# Nanobody substitutions against a bacterial 2Fe-2S ferredoxin-type protein

The target is a bacterial 2Fe-2S ferredoxin-type domain-containing protein.

Target sequence: MAVYKVTFLPMNVTVEVDPAKFPLQEDGLPGSILDIALGNNIDLQHNCGGKCACTTCHVIVRSAAENLSKMEEDEEDRLDTAEGLTLHSRLGCQAVVGGDVVVEIPPSGRGGHKAPD

Starting nanobody, numbered sequentially rather than by an antibody scheme: QVQLVESGGGLVQAGGSLRLSCAASRRDDSILISAWFRQAPGKEREFVAKIRLLSGSTTYGDSVKGRFTISRDNAEYLVYLQMDSLKPEDTAVYYCAAGTRSTKGVGEEVFDYWGQGTQVTVSS

Predicted complex (target, then binder):
């Protein structure tokens, strides 16, 4: 039985997830970074509800990007509009976890200002 | 300032193969697309191949489909062009290009950085 360790920066929180229990929540692809964040009370914005229609779930992969699902062109098209886009960027709602991984939530993706529902 | 350096050009007989490499002068995570263009003497520069570095999605010019393969190594900041089944018509200076937008476009205007070019000569 495989358990994956997903670490969220900058808060430095590591959660253990069992892929047999995906999805944890309703938003984002089952087992995505967003699904896992929401299921473990990690603050990650998702203004479109995890539907690849915004960039607020933007995360930056810091370790083991090969343990995330392959990026499809629709994710890349959406990401091209993100502020602070880098070669290590993913949409948290689309990046499905298949092993241990470390991601950073940029300041724009964390609660610290009022955002409309 | 990023500069692109091509390598791997040379003289090869028709039917042969070459592999071109493109290296950036420094690691730059803002580079999200890369491409190869070529220019034969007296002709306009033409699109050869493009790769979107995030997804690995590729696009090829019609004259090279099935013979050339663009690939990347994001960890080493390298982009390659594998050229197989070479023809005398492939003789040109090959340019590496890179851009900071991950776009589907293949026009020269989407690329911010250009290499100096490497000569490929295919003899009959």
């Amino acid at each position: 039985m495989a358990v994956y360790k997903v670490t969220f920066l900058p808060m430095n929180v590591t959660v253990e997830v069992d892929p047999a229990k995906f999805p944890l929540q309703e938003d984002g692809l089952p087992g995505s970074i967003l699904d896992i964040a929401l299921g473990n009370n990690i603050d990650l914005q998702h203004n479109c509800g995890g539907k690849c229609a915004c960039t607020t779930c933007h995360v930056i992969v810091r370790s083991a990007a090969e343990n995330l699902s392959k990026m499809e062109e629709d994710e890349e098209d959406r990401l091209d509009t993100a502020e602070g886009l880098t070669l290590h960027s993913r949409l948290g709602c689309q990046a499905v976890v298949g092993g241990d991984v470390v991601v950073e939530i940029p300041p724009s993706g964390r609660g610290g200002h009022k955002a409309p529902d | 300032q990023v500069q692109l350096v091509e390598s791997g050009g040379g003289l090869v007989q028709a039917g042969g193969s070459l592999r071109l490499s493109c290296a950036a002068s420094r690691r730059d995570d803002s580079i999200l697309i890369s491409a190869w263009f070529r220019q034969a003497p007296g002709k306009e520069r033409e699109f050869v191949a493009k790769i979107r570095l995030l997804s690995g999605s590729t696009t090829y010019g019609d004259s090279v489909k099935g013979r050339f393969t663009i690939s990347r190594d994001n960890a080493e900041y390298l982009v390659y062009l594998q050229m197989d089944s070479l023809k005398p018509e492939d003789t040109a200076v090959y340019y590496c290009a890179a851009g900071t937008r991950s776009t589907k476009g293949v026009g020269e205007e989407v690329f911010d950085y250009w290499g100096q070019g490497t000569q490929v000569t295919v003899s009959s």

Every structure and binding effect here is a computational prediction, not a measurement.

## 1. D29K/S55M

Binder D29, in CDR1, makes a backbone hydrogen bond with target L87, and both touches and hydrogen-bonds to H88. Binder S55, in CDR2, rests against target M71 and E76 and hydrogen-bonds to the latter.

With D29K/S55M, the modelled complex seems far more loosely bound, so the starting design remains the reference. No reliable pose emerges. Reversing the charge at 29 or crowding position 55 could be responsible, but this mutant cannot separate them.

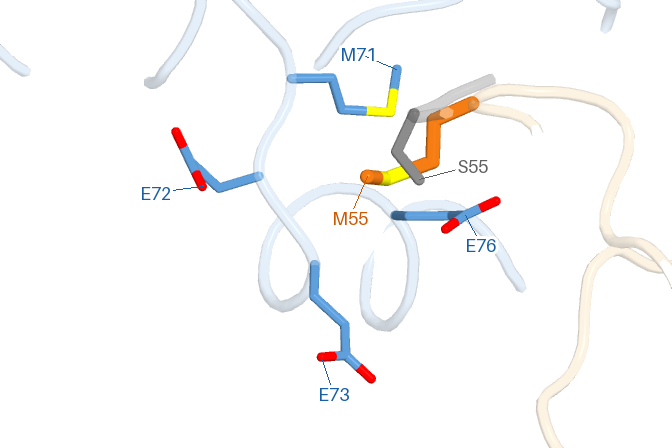
S55M beside target M71, E72, E73 and E76, with the old side chain gray, the new one orange and target residues blue. In every panel, a dashed line is a polar contact in that particular model; a bond that most other predictions lack is treated as absent in the text.

## 2. R52N/S57N

In CDR2, binder R52 forms salt bridges with E73, E76 and D77 on a target helix, while binder S57 hydrogen-bonds to E73.

Carrying R52N/S57N, the binder is predicted to bind worse than the reference. Both asparagines hydrogen-bond to target E76, and binder S102 and T103 gain hydrogen bonds to target D80, while some nearby packing is lost. Neutral amides probably cannot replace arginine's attraction to this acidic patch.

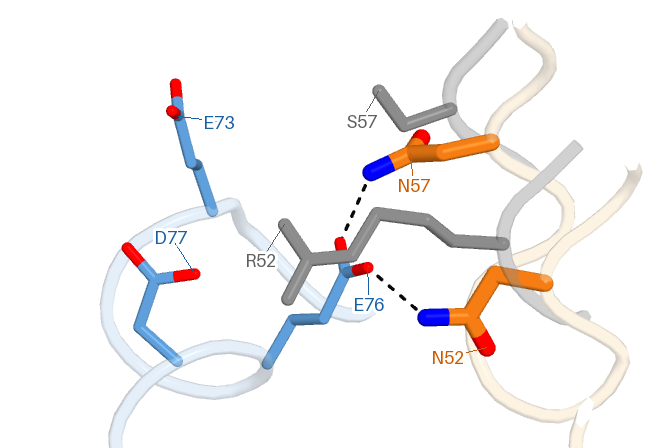
R52N/S57N with target E73, E76 and D77.

## 3. L32N

Binder L32, in CDR1, lies against the target loop at L85, T86 and L87.

The L32N variant is expected to bind far worse, and it has no convincing placement on the target. Asparagine is close to leucine in size but polar, so this leucine-rich patch likely needs a hydrophobic partner.

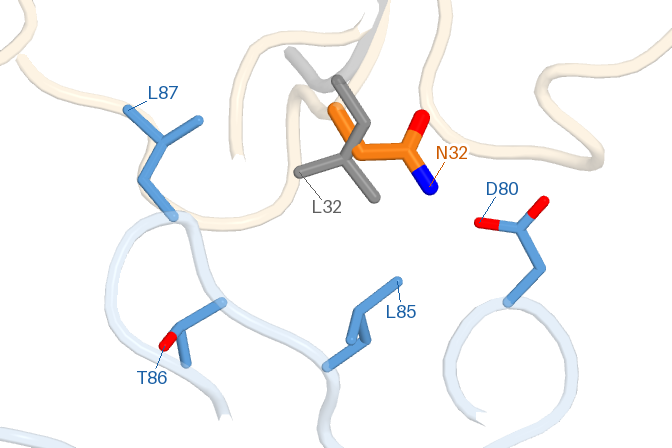
L32N with target D80, L85, T86 and L87.

## 4. L53D/R101S

Binder L53, in CDR2, only grazes target E76 and L87. Binder R101, in CDR3, makes similarly marginal contact with target D80.

With L53D/R101S, the predicted complex is much looser, and its geometry is uncertain. Such light contacts do not explain the drop. Charge might, since both substitutions make the binder more negative near an acidic surface.

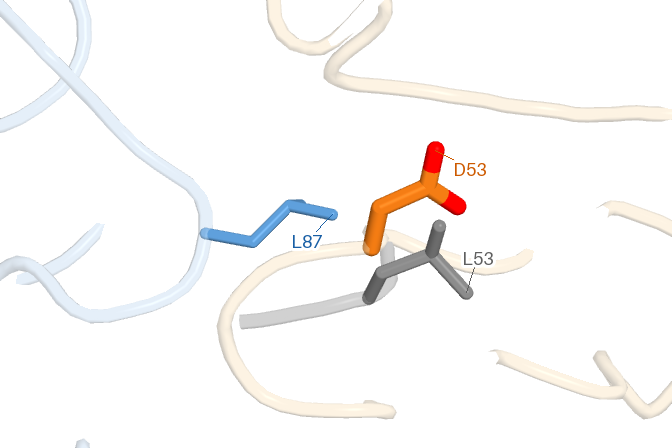
L53D with target L87.

## 5. S55T

Binder S55 sits against target M71 and E76, with a hydrogen bond to E76.

Carrying S55T, the binder is computed to bind better, and this mutant becomes the reference. T55 keeps the same contacts, while binder R52 loses its salt bridge to target E73, so the contacts alone do not explain the gain. Threonine retains the hydroxyl and adds a methyl group, which may fill space or steady the loop.

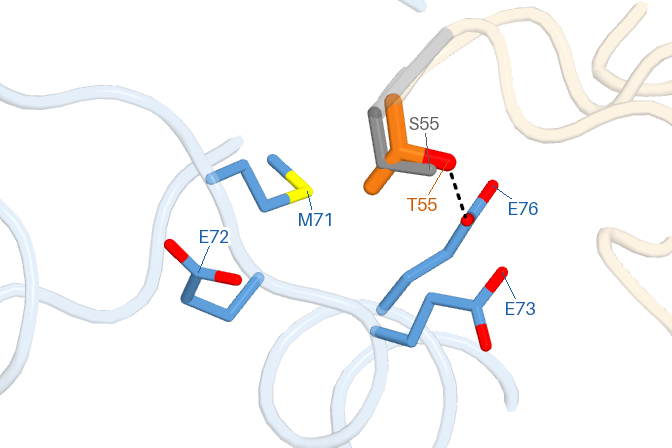
S55T with target M71, E72, E73 and E76.

## 6. R52H/T103N

Binder R52 now leans on target E76 and pairs with the charges of E76 and D77. Binder T103, in CDR3, hardly reaches target D80.

The R52H/T103N variant is predicted to bind far worse than the S55T reference, with no trustworthy pose. Histidine is shorter than arginine and mostly neutral, so it probably cannot maintain the salt bridges, though T103N may also contribute.

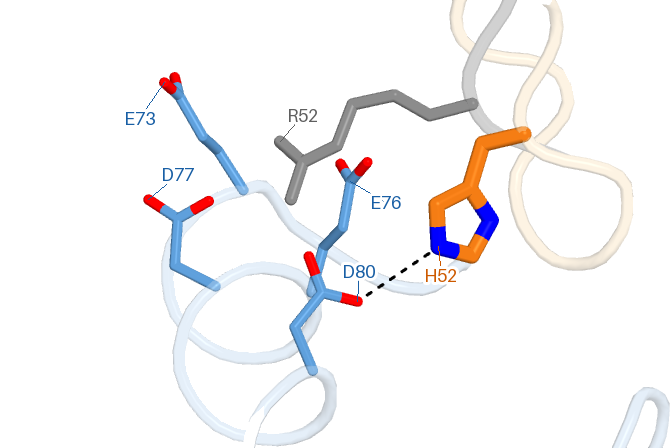
R52H with target E73, E76, D77 and D80.

## 7. L54F

Binder L54, in CDR2, nestles among target M71, E76 and L87, between the helix and the neighboring loops.

With L54F, the modelled complex seems far more loosely bound. The ring keeps those partners and also reaches target L79, L85, T86 and S89. Touching more of the target need not mean fitting it better: phenylalanine may be too bulky or rigid for this spot.

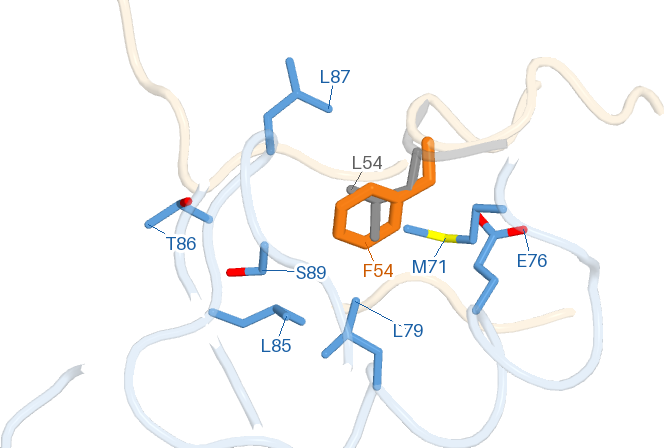
L54F with target M71, E76, L79, L85, T86, L87 and S89.

## 8. R52S

This substitution changes binder R52 alone, the salt-bridge partner of target E76 and D77.

Carrying R52S, the binder is expected to bind worse than the reference. S52 hydrogen-bonds to target E76 and CDR3 gains hydrogen bonds to target D80, but binder L32, L54 and S57 lose contact with target L87, E76 and E73 in the form of packing or, for S57, a hydrogen bond. The resemblance to mutant 2 suggests that arginine's charge and reach help hold its neighbors in place.

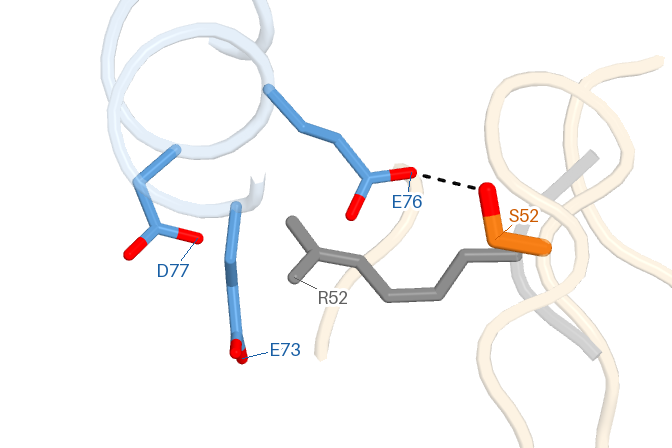
R52S with target E73, E76 and D77.

## 9. L54V

Binder L54, which contacts target M71, E76 and L87, is exchanged for a smaller hydrophobic residue.

The L54V variant is computed to bind far worse. V54 still touches M71 and L87 but falls short of E76. Binder D29 and framework N74 also lose their packing against target H88 and L87, respectively. Taken with L54F, this suggests that the site needs leucine's size and shape as well as its hydrophobicity.

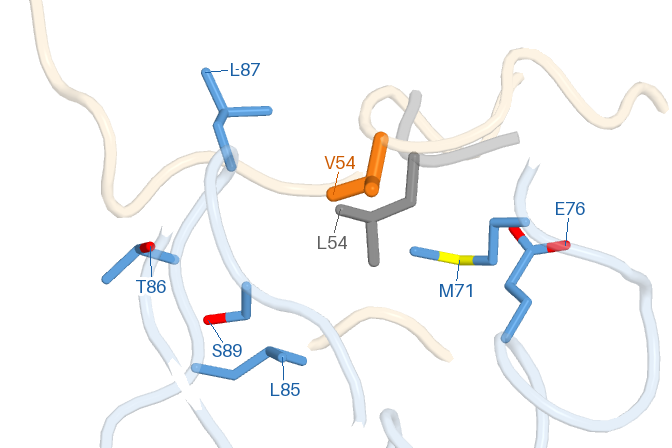
L54V with target M71, E76, L85, T86, L87 and S89.

## 10. D29T/L53G

Binder D29 hydrogen-bonds to target H88 and the L87 backbone, while binder L53 only brushes target E76 and L87.

With D29T/L53G, the predicted complex is more loosely bound. T29 keeps the backbone bond and still rests on H88, and binder Y77 gains contact with target L87, but the hydrogen bond to H88 disappears. Either that loss or extra CDR2 flexibility from glycine could explain the result.

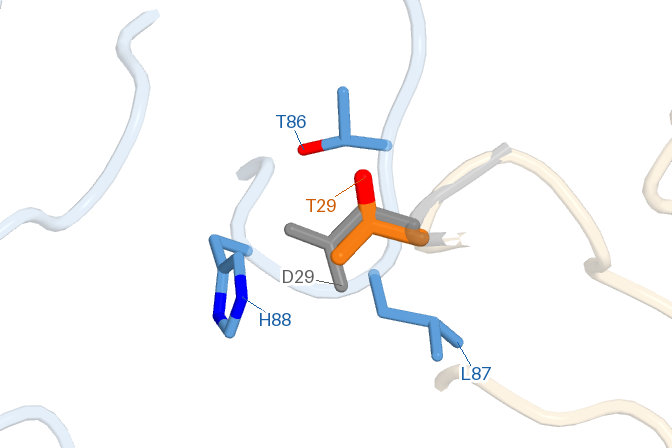
D29T with target T86, L87 and H88.

## 11. S57F

In the reference, binder S57 lies against target E73 and hydrogen-bonds to it.

Carrying S57F, the binder is predicted to bind much like the reference, and the substitution is not kept. F57 touches E73 without the hydrogen bond, binder R52 regains its salt bridge to E73, and binder K104 also contacts it. These changes may cancel out, and the position seems to have room for a large side chain.

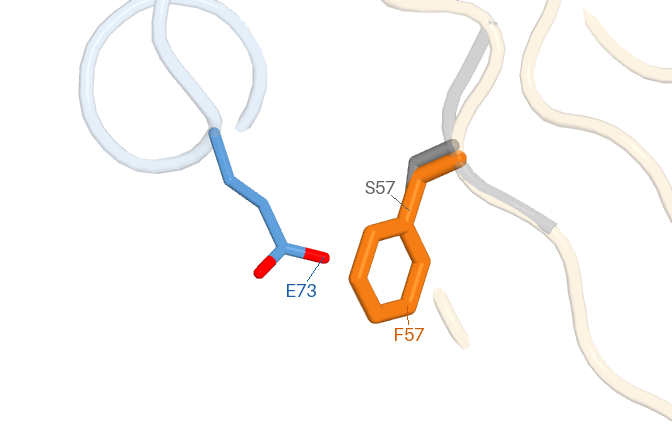
S57F with target E73.

## 12. S102A/K104R

In CDR3, binder S102 touches and hydrogen-bonds to target E76, and its backbone bonds to D80. Binder K104 forms a salt bridge with target D77.

The S102A/K104R variant is expected to bind better and becomes the reference, with S55T retained. A102 gives up the E76 contacts, keeps the backbone bond and settles against D80. R104 bridges to both E73 and D77, and binder R52 recovers its own bridge to E73. Arginine's broad guanidinium group plausibly spans neighboring carboxylates better than lysine's amine, but neither substitution is tested alone.

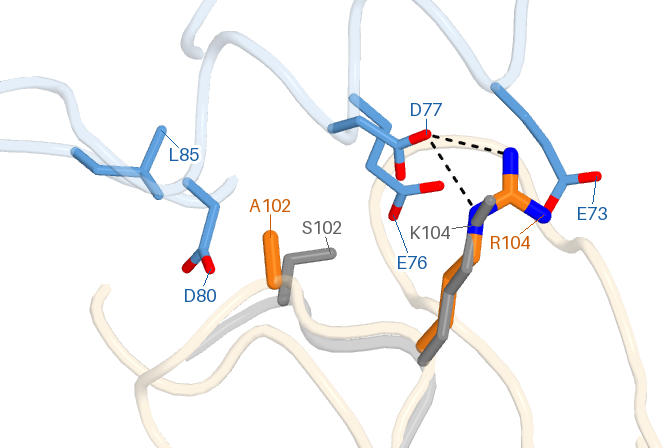
S102A/K104R with target E73, E76, D77, D80 and L85.

## 13. R52H/A102L

Binder R52 pairs with target E73, E76 and D77. Binder A102 sits against target D80 and bonds to it through the backbone.

With R52H/A102L, the modelled complex seems far looser than the new reference, and no dependable pose is found. As in mutant 6, histidine probably forfeits the salt bridges. Leucine might also crowd D80, although its separate effect is unknown.

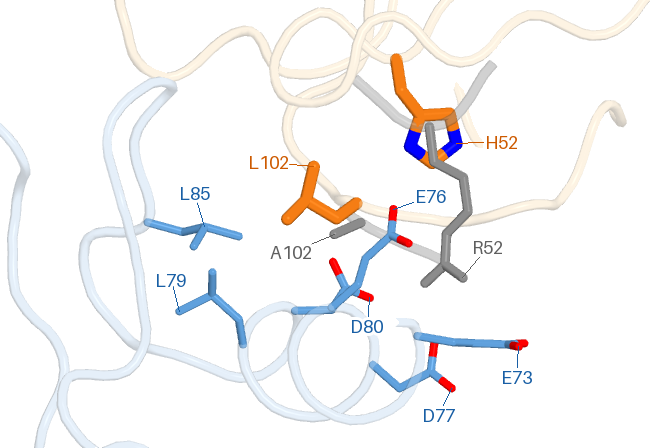
R52H/A102L with target E73, E76, D77, L79, D80 and L85.

## 14. R52M/L53I

Binder R52 engages the target's acidic helix, while its neighbor L53 just skims target E76 and L87.

Carrying R52M/L53I, the binder is computed to bind far worse than the reference and cannot be placed reliably. Methionine offers length without charge, so lost salt bridges are again a likely cause. The branching of isoleucine next to the backbone could also disturb CDR2.

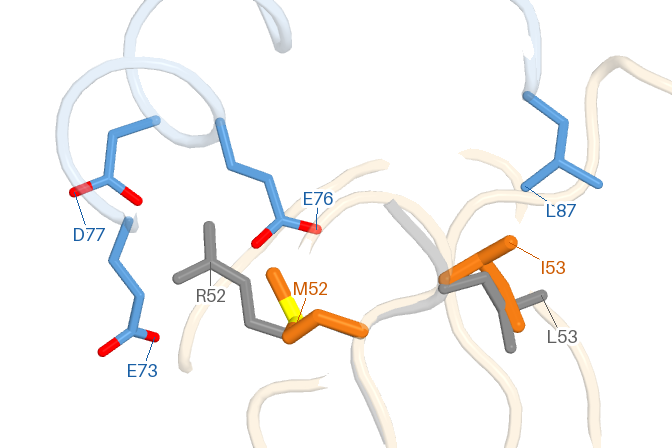
R52M/L53I laid onto the reference's pose, with target E73, E76, D77 and L87.

## 15. R101Y

Binder R101, only a marginal contact in the starting design, forms a salt bridge with target D80 in the current reference.

The R101Y variant is predicted to bind far worse, with no clear binding geometry. Losing the positive charge beside D80 is the simplest explanation, though a poorly accommodated ring is also possible.

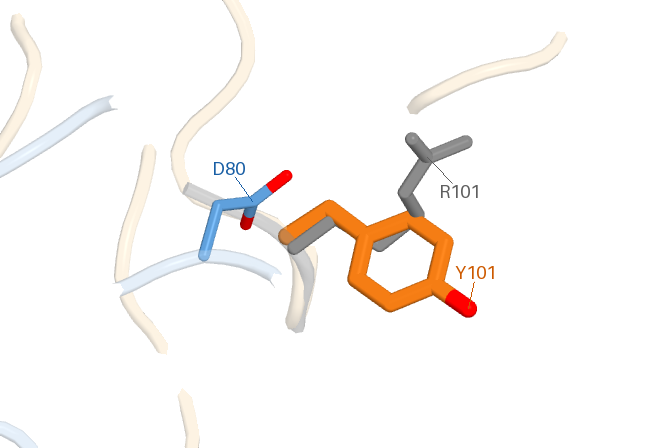
R101Y with target D80.

## What the predictions favor

The best design is S55T/S102A/K104R, from mutant 12. It is predicted to bind far better than the starting nanobody, with moderate confidence in the modelled interface.

Final sequence: QVQLVESGGGLVQAGGSLRLSCAASRRDDSILISAWFRQAPGKEREFVAKIRLLTGSTTYGDSVKGRFTISRDNAEYLVYLQMDSLKPEDTAVYYCAAGTRATRGVGEEVFDYWGQGTQVTVSS

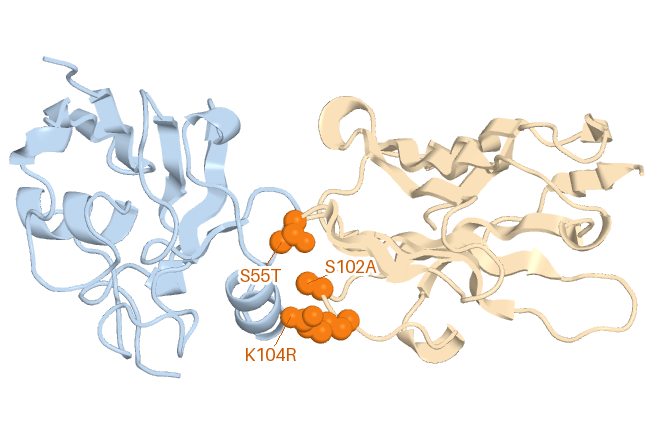
The whole final complex, with the target pale blue, the binder pale orange and the side chains that differ from the start as orange spheres.

Against the target's acidic helix (E73, E76, D77 and D80), the predictions favor long, positive side chains, with arginine at binder positions 52, 101 and 104. Every mutant that replaces R52 or R101 fares worse. The support for R104 is shared with A102, a small residue whose backbone bonds to D80.

Against target M71 and the L85 to L87 loop, they favor closely fitting hydrophobic residues, namely leucine at binder positions 32 and 54. Threonine at 55 combines packing with a hydrogen bond to target E76. Binder D29 appears worth keeping for its bond to target H88, although it is never changed alone, while position 57 accepts serine or phenylalanine.

The changes to avoid, on these predictions, are removing positive charge opposite the helix, putting a polar residue at binder position 32, and making position 54 either larger or smaller than leucine.